The target is uS7, a protein of the small subunit of the bacterial ribosome. The site is its C-terminal helix, together with the tail beyond it and the edge of a nearby strand.

The target sequence: MRRRKAEIRHIKPDAQFADKLVTRFVNCLMKDGKKNTARKILYQAFEIIEEKTGKPGIEVFREALGNAAPVIEVRSRRVGGSTYQVPVEVRTERSTALGMRWLINSAKNRNDKSMSSRLARELTDAANNEGGAVRKKDETHRMAEANKAFAHFRF

We start from this helical minibinder of 66 residues: QHYSYFSKRLLLYLASLAEAIAAIVRDGEKKRRLRSFARRAREAARRGASDEEEKRLFDELIRFLQ

The two are predicted to dock like this:
Amino acid sequence: MRRRKAEIRHIKPDAQFADKLVTRFVNCLMKDGKKNTARKILYQAFEIIEEKTGKPGIEVFREALGNAAPVIEVRSRRVGGSTYQVPVEVRTERSTALGMRWLINSAKNRNDKSMSSRLARELTDAANNEGGAVRKKDETHRMAEANKAFAHFRF
Amino acid sequence: QHYSYFSKRLLLYLASLAEAIAAIVRDGEKKRRLRSFARRAREAARRGASDEEEKRLFDELIRFLQ
Repeated sequence: MRRRKAEIRHIKPDAQFADKLVTRFVNCLMKDGKKNTARKILYQAFEIIEEKTGKPGIEVFREALGNAAPVIEVRSRRVGGSTYQVPVEVRTERSTALGMRWLINSAKNRNDKSMSSRLARELTDAANNEGGAVRKKDETHRMAEANKAFAHFRF
Repeated sequence: QHYSYFSKRLLLYLASLAEAIAAIVRDGEKKRRLRSFARRAREAARRGASDEEEKRLFDELIRFLQ
């Protein structure tokens, strides 16, 4: 029997990292513990993306998440009976979680018939720095920017 | 226009920030300008401002605060 030594196909570190992000995203997408259903929805979305754009769905997903993940936000703080907003850097773990949540929530608001189609469109738009999740990120950053400008204002 | 994609949250936040600043500013002209801004930002939020108008209002407040 002609059998080659099984070559280990080493996934590049980015590909392995993206696989972990895919797992995280499936967990965020999951409803009622139905992980297999959520995974099918996401992989169908990747197929739709590839059909429409010619790019691998995983690649578009990575770009979308990078564009939707915030790096700064405002937090409310109560001091002396007054409420103030302060700019806070977003830790990497929270940044990823917010990006994933905003992508899912924005996709749910789309008018397509299936969640797979909704996700495909939202991910494609976010990879192009468009769509509801990216607008949410931009809004969040602009609120923080305005708050920082106020801190330096000379009345 | 894509008003359903606009978040009123930013414009309402900018209006609230402008009014908070106006309350502590001594300069009457600055106070009046900030209150005028807050009214315009709230009105834009109610009718669903375009991306371009939202950006102009944002840039206006940032420029004023610099």

The site's helix runs from a charged stretch, including Arg135, Glu139 and Arg142, past Met143, Ala146 and Asn147 to Phe150, with Phe153 and Phe155 in the tail. Every residue we mention above position 66 is the target's, and the rest are the binder's. All structures and all shifts in binding are computed, and none has been checked by experiment. Each variant is compared with the parent sequence, the best design up to that point.

We begin with Ile24 to Met, Phe58 to Asp and Leu65 to Tyr, which together are expected to make a weaker binder. In the parent, Phe58 lies against Arg142 and Glu145, Leu65 touches Ala149 and Phe153, and Ile24 grazes Phe155. The variant cannot be placed reliably, though an aspartate beside Glu145 could plausibly be repelled.

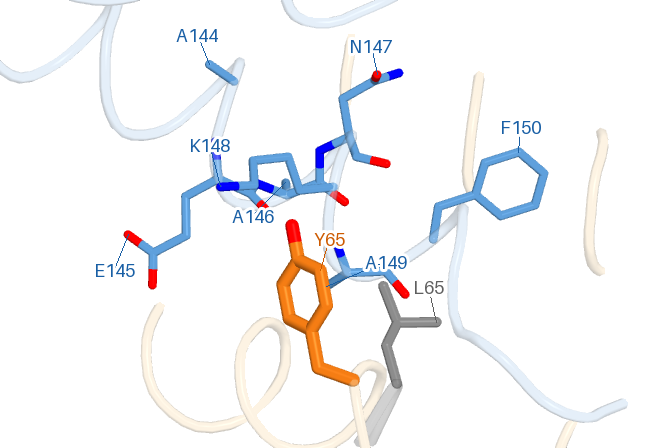
Leu65 to Tyr near Ala149 and Phe150, with the variant laid onto the earlier pose; old side chains are gray, new ones orange and target residues blue. Each close-up shows one of several predicted models, with close polar atoms joined by dashes; the text counts only contacts that most of the models share.

Ile24 to Phe, on its own, scores about level with the parent sequence. The ring finds no lasting partner, and Lys30 loses its hydrogen bond to the backbone of Arg154. Extra bulk alone seems to buy nothing here.

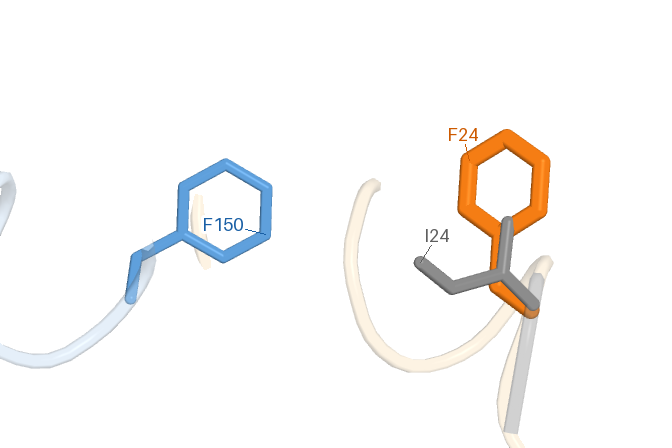
Ile24 to Phe, shown with the target's Phe150.

Pairing Tyr13 to Phe with Phe64 to Ile gives a variant that scores below the parent. Tyr13 rests on Met143 and hydrogen-bonds to Asn147, a bond that phenylalanine's side chain cannot make. Phe64 also gives up the ring that meets Phe153. With no dependable pose, either loss could be responsible.

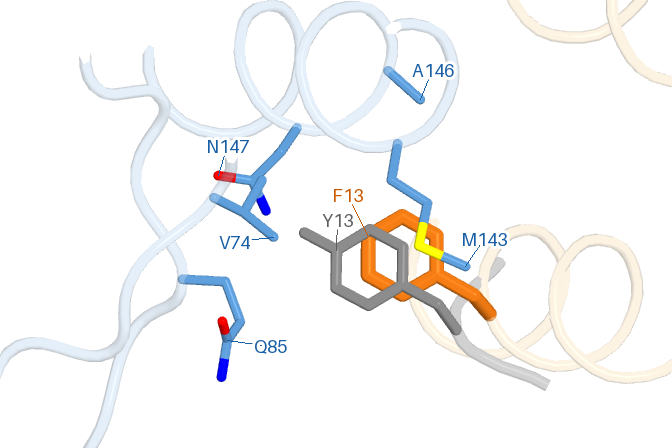
Tyr13 to Phe among Gln85, Met143 and Asn147.

Next come Tyr5 to Glu, Arg9 to Lys and Phe58 to Tyr, and we expect a weaker binder. Tyr5 has no regular partner, but Arg9 forms a salt bridge with Glu139 and leans on Met143. Lysine keeps the charge without arginine's broad, flat tip. The variant's placement is too uncertain to tell whether that matters.

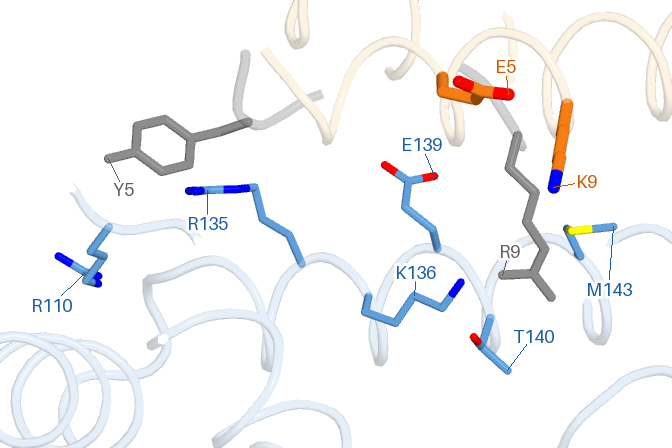
Arg9 to Lys and Tyr5 to Glu, with Lys136, Glu139 and Met143.

Ser7 to Ala, Leu10 to Tyr and Phe64 to Leu also score below the parent. Ser7 only brushes Glu139, whereas Leu10, in the first helix, nestles against Glu139 and Arg142. A tyrosine may be too large there, but no clear pose emerges and Phe64's ring is removed as well.

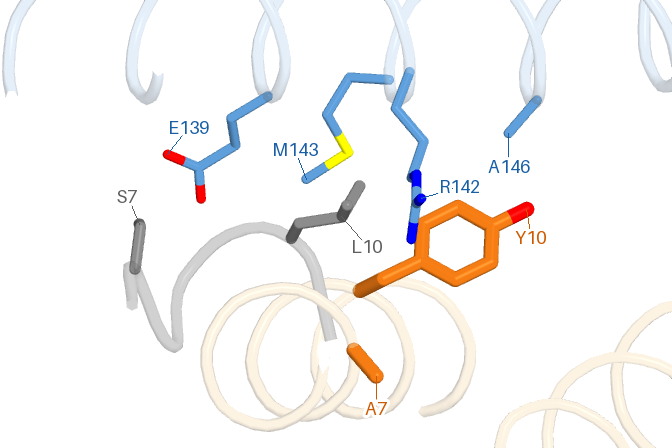
Leu10 to Tyr and Ser7 to Ala, facing Glu139, Arg142 and Met143.

With Tyr13 to Leu and Leu65 to Phe, the prediction is a weaker binder. Leucine cannot keep the side-chain hydrogen bond to Asn147, and a ring at 65 might crowd Ala149 and Phe153. Both ideas remain guesses, since the complex is not modelled convincingly.

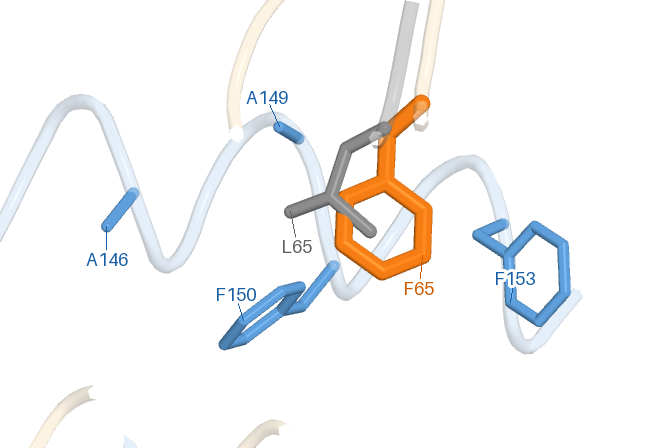
Leu65 to Phe beside Ala149, Phe150 and Phe153.

The variant carrying Val25 to Phe and Glu54 to Val scores below the parent sequence. Val25 sits in a loop against Phe155, and Glu54, in the third helix, pairs with Arg142. Valine cannot form that salt bridge, but without a trustworthy pose we cannot separate its effect from the larger loop residue's.

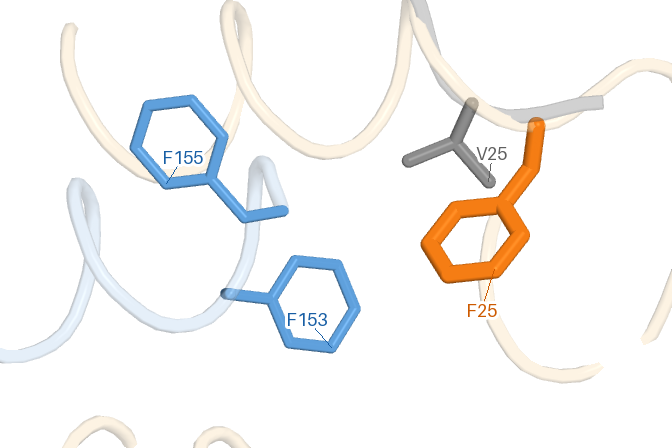
Val25 to Phe next to Phe153 and Phe155.

Ile62 to Leu with Phe64 to Ile is expected to bind more weakly. Ile62 covers Glu145 and Ala146, and Phe64 meets Phe153. The variant has no well-defined placement. Both positions stay hydrophobic, so side-chain shape may matter along this helix.

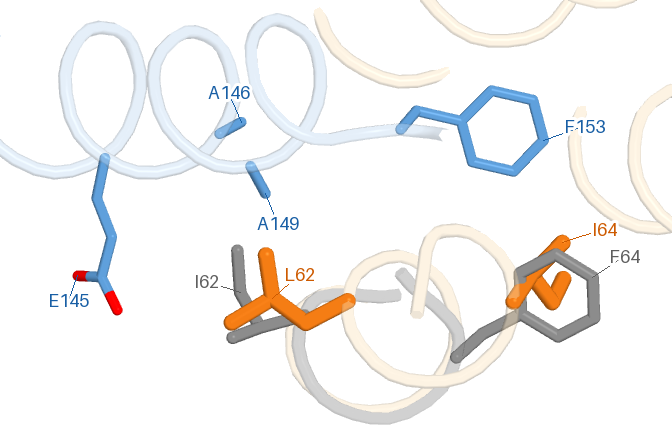
Ile62 to Leu and Phe64 to Ile, opposite Glu145, Ala146 and Phe153.

Now take Ile24 to Leu and Asp51 to Tyr, a pair expected to make a stronger binder. Leu24 settles onto Phe155, which isoleucine hardly reached. Asp51 had no persistent contact, while Tyr51 both lies against Arg142 and hydrogen-bonds to it, a natural pairing of a polar ring with arginine. Either gain may outweigh the loss of Lys30's bond to Arg154. This becomes the parent sequence.

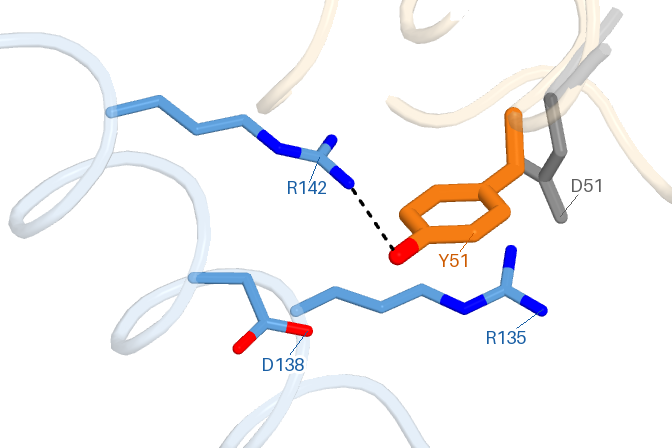
Asp51 to Tyr with Arg135, Asp138 and Arg142.

Phe58 to Met plus Phe64 to Leu scores far below that new parent, and no reliable pose is found. The changes remove the ring lying over Arg142 and Glu145 and the ring touching Phe153. Flexible aliphatic chains may be poor substitutes for one or both of these flat surfaces.

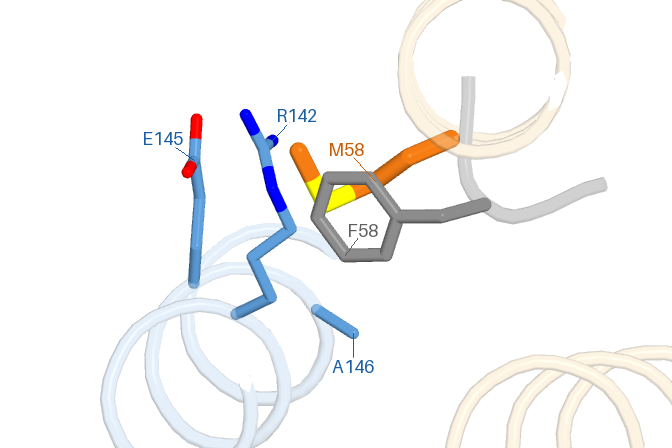
Phe58 to Met near Arg142, Glu145 and Ala146.

For Phe6 to Tyr with Leu14 to Gln, we expect a weaker binder. Phe6 rests on Lys136, and Leu14 just reaches Ala146. Both changes add polarity, which is costly if buried without a partner, although the uncertain pose leaves the cause open.

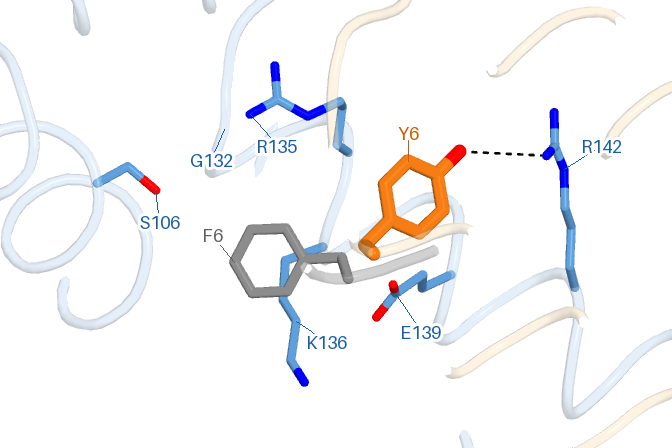
Phe6 to Tyr near Arg135, Lys136 and Glu139.

Combining Leu10 to Tyr with Leu24 to Ala is predicted to give a much weaker binder. Leu10 fits against Arg142 and Met143, and Leu24 against Phe155. The model cannot dock this variant with confidence; perhaps one position is overfilled while the other falls short.

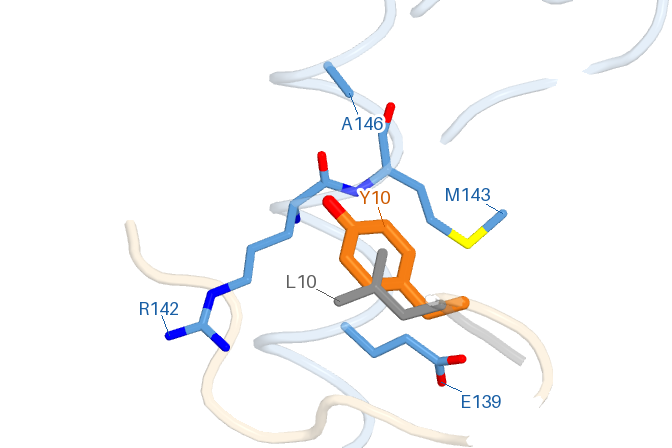
Leu10 to Tyr by Glu139, Arg142 and Met143, with the variant laid onto the earlier pose.

Ala20 to Met, Ile21 to Ala and Phe58 to Tyr together score far above the parent. Met20 reaches Phe150, where alanine made no stable contact. The smaller Ala21 still touches Phe150 and Phe153 but lets go of Phe155, so moving bulk from 21 to 20 may fit these rings better. Tyr58 stays on Arg142 while leaving Glu145, and Phe6 gains Glu139. No single change can take the credit, and all three go into the parent sequence.

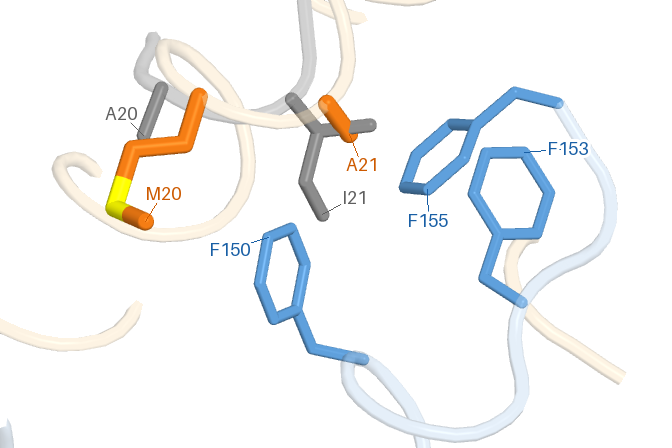
Ile21 to Ala and Ala20 to Met, against Phe150, Phe153 and Phe155.

Leu10 to Asn with Lys55 to Ala scores below this parent. Asn10 hydrogen-bonds to Glu139 and keeps Met143, but loses leucine's contact with Arg142. Ala55 now touches that arginine, and Asp59 takes over the salt bridge from Glu54, while Phe6 leaves Lys136 and Arg9 leaves Met143. The new contacts apparently do not repay what is lost.

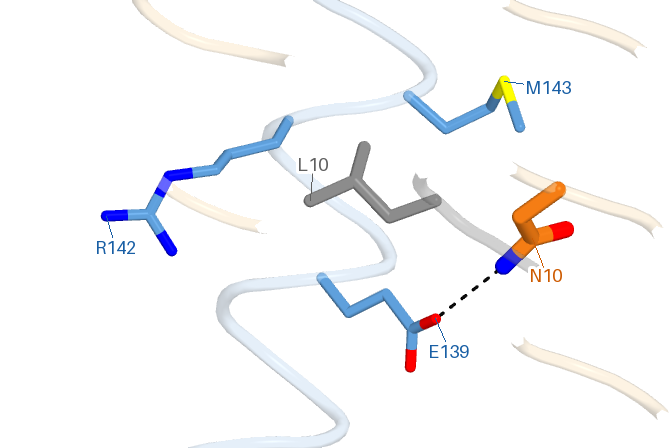
Leu10 to Asn among Glu139, Arg142 and Met143.

His2 to Tyr and Ala21 to Leu are expected to make a far weaker binder. Tyr2 adds a hydrogen bond to Arg110 and a contact with Gly132, and Leu21 adds Phe155, while Leu65 loses Phe150. These contacts do not explain so large a drop, though bulk at 21 may disturb the fit around the rings.

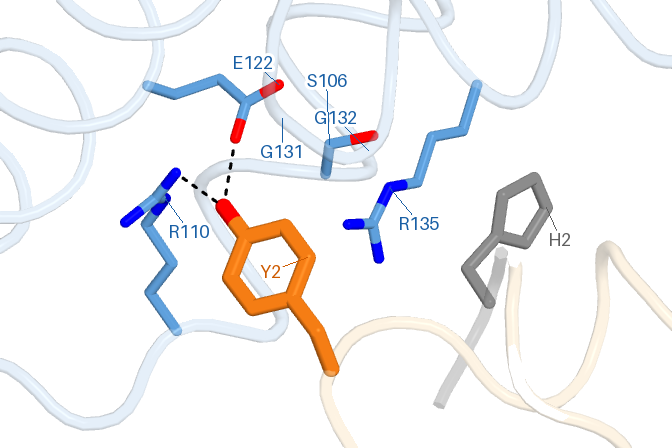
His2 to Tyr near Arg110 and Gly132, with the old binder laid onto the new pose.

The single change Tyr13 to Asn is expected to give a stronger binder. Asparagine keeps the hydrogen bond to Asn147 and the contact with Met143, while giving up Gln85. Leu17 now reaches Asn147, Leu24 reaches Phe150 and Tyr58 reaches Ala146, though Phe64 leaves Phe153. A shorter polar residue may let the helices sit closer while keeping the bond that phenylalanine and leucine could not offer. We carry Asn13 forward.

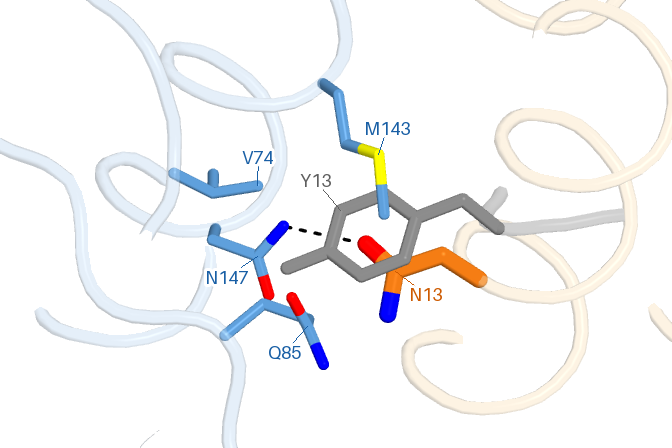
Tyr13 to Asn with Gln85, Met143 and Asn147.

Tyr3 to Phe together with Glu54 to Gln scores above the parent sequence. Neither residue at 3 holds a target contact. Glu54 by now lies close to Glu139, a like charge, so neutral glutamine probably relieves a repulsion, though it is not tested alone. Ser7 gains a hydrogen bond to Glu139, and Arg9 slips off Met143. Both changes are kept.

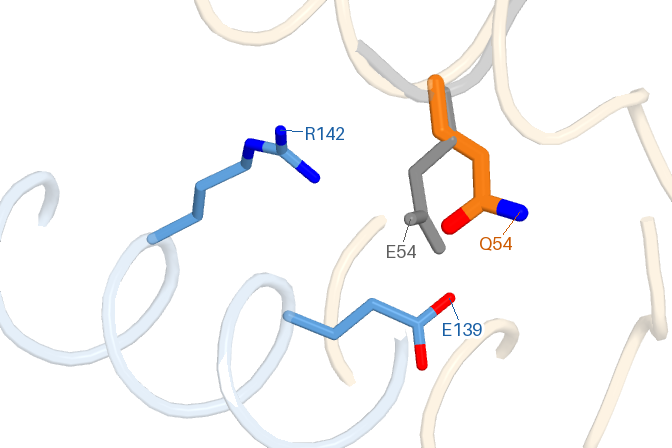
Glu54 to Gln near Glu139 and Arg142.

With Ser4 to Leu and Leu17 to Ile, the variant scores far below the parent. Leu4 loses serine's faint touch on Glu139. Ile17 meets the same Ala146, Asn147 and Phe150 as leucine, but Tyr58 loses Glu145 and Ala146, and Phe6 loses Met143 as Arg9 regains it. Isoleucine's branch close to the backbone may shift the helices, although the contacts leave the cause unsettled.

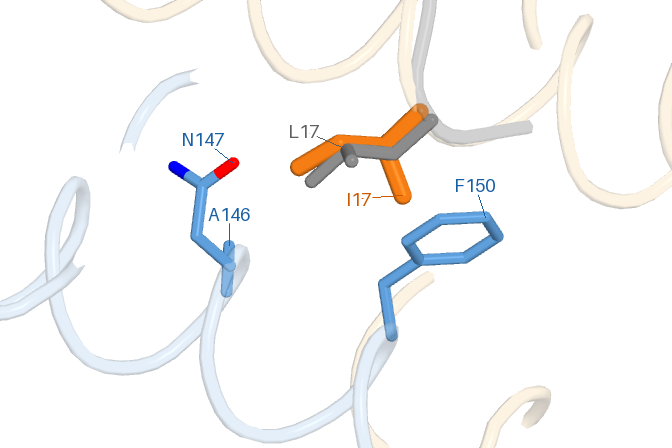
Leu17 to Ile facing Ala146, Asn147 and Phe150.

The best design overall carries Phe3, Asn13, Met20, Ala21, Leu24, Tyr51, Gln54 and Tyr58. It has a confidently modelled interface and is expected to be a much stronger binder than the starting design.

Its sequence is: QHFSYFSKRLLLNLASLAEMAAALVRDGEKKRRLRSFARRAREAARRGASYEEQKRLYDELIRFLQ

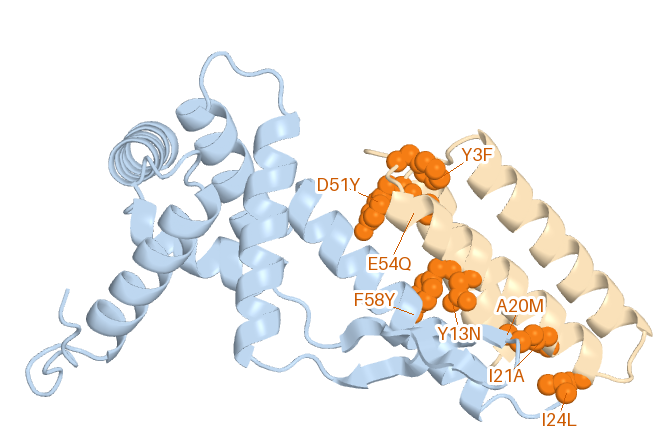
The final complex, with the target pale blue, the binder pale orange and the side chains that differ from the start as orange spheres.

So what does this target want? At the aromatic end of the site, the predictions favor a fitted hydrophobic surface: Leu17, Met20, Leu24 and Leu65 around Phe150, a small alanine at 21, and Val25 against Phe153. In the middle, they favor Ile62 on Ala146 and a short polar residue at 13 that hydrogen-bonds to Asn147, the one gain traced to a single change. At the charged end, they favor Phe6 and Leu10 lying over Glu139 and Met143, Ser7 bonding to Glu139, and tyrosines at 51 and 58 on Arg142, with Tyr51 also bonding to Asp138.

The predictions lean against a negative charge at 54 when it sits beside Glu139, nonpolar residues at 13, extra bulk at 21, and replacing Leu10, Leu17 or the rings at 58 and 64 with the dissimilar shapes tried here. Those warnings come from variants with several changes, so they are tentative. Across the site, the models seem to reward side chains that fit together more than those that simply touch more of the target.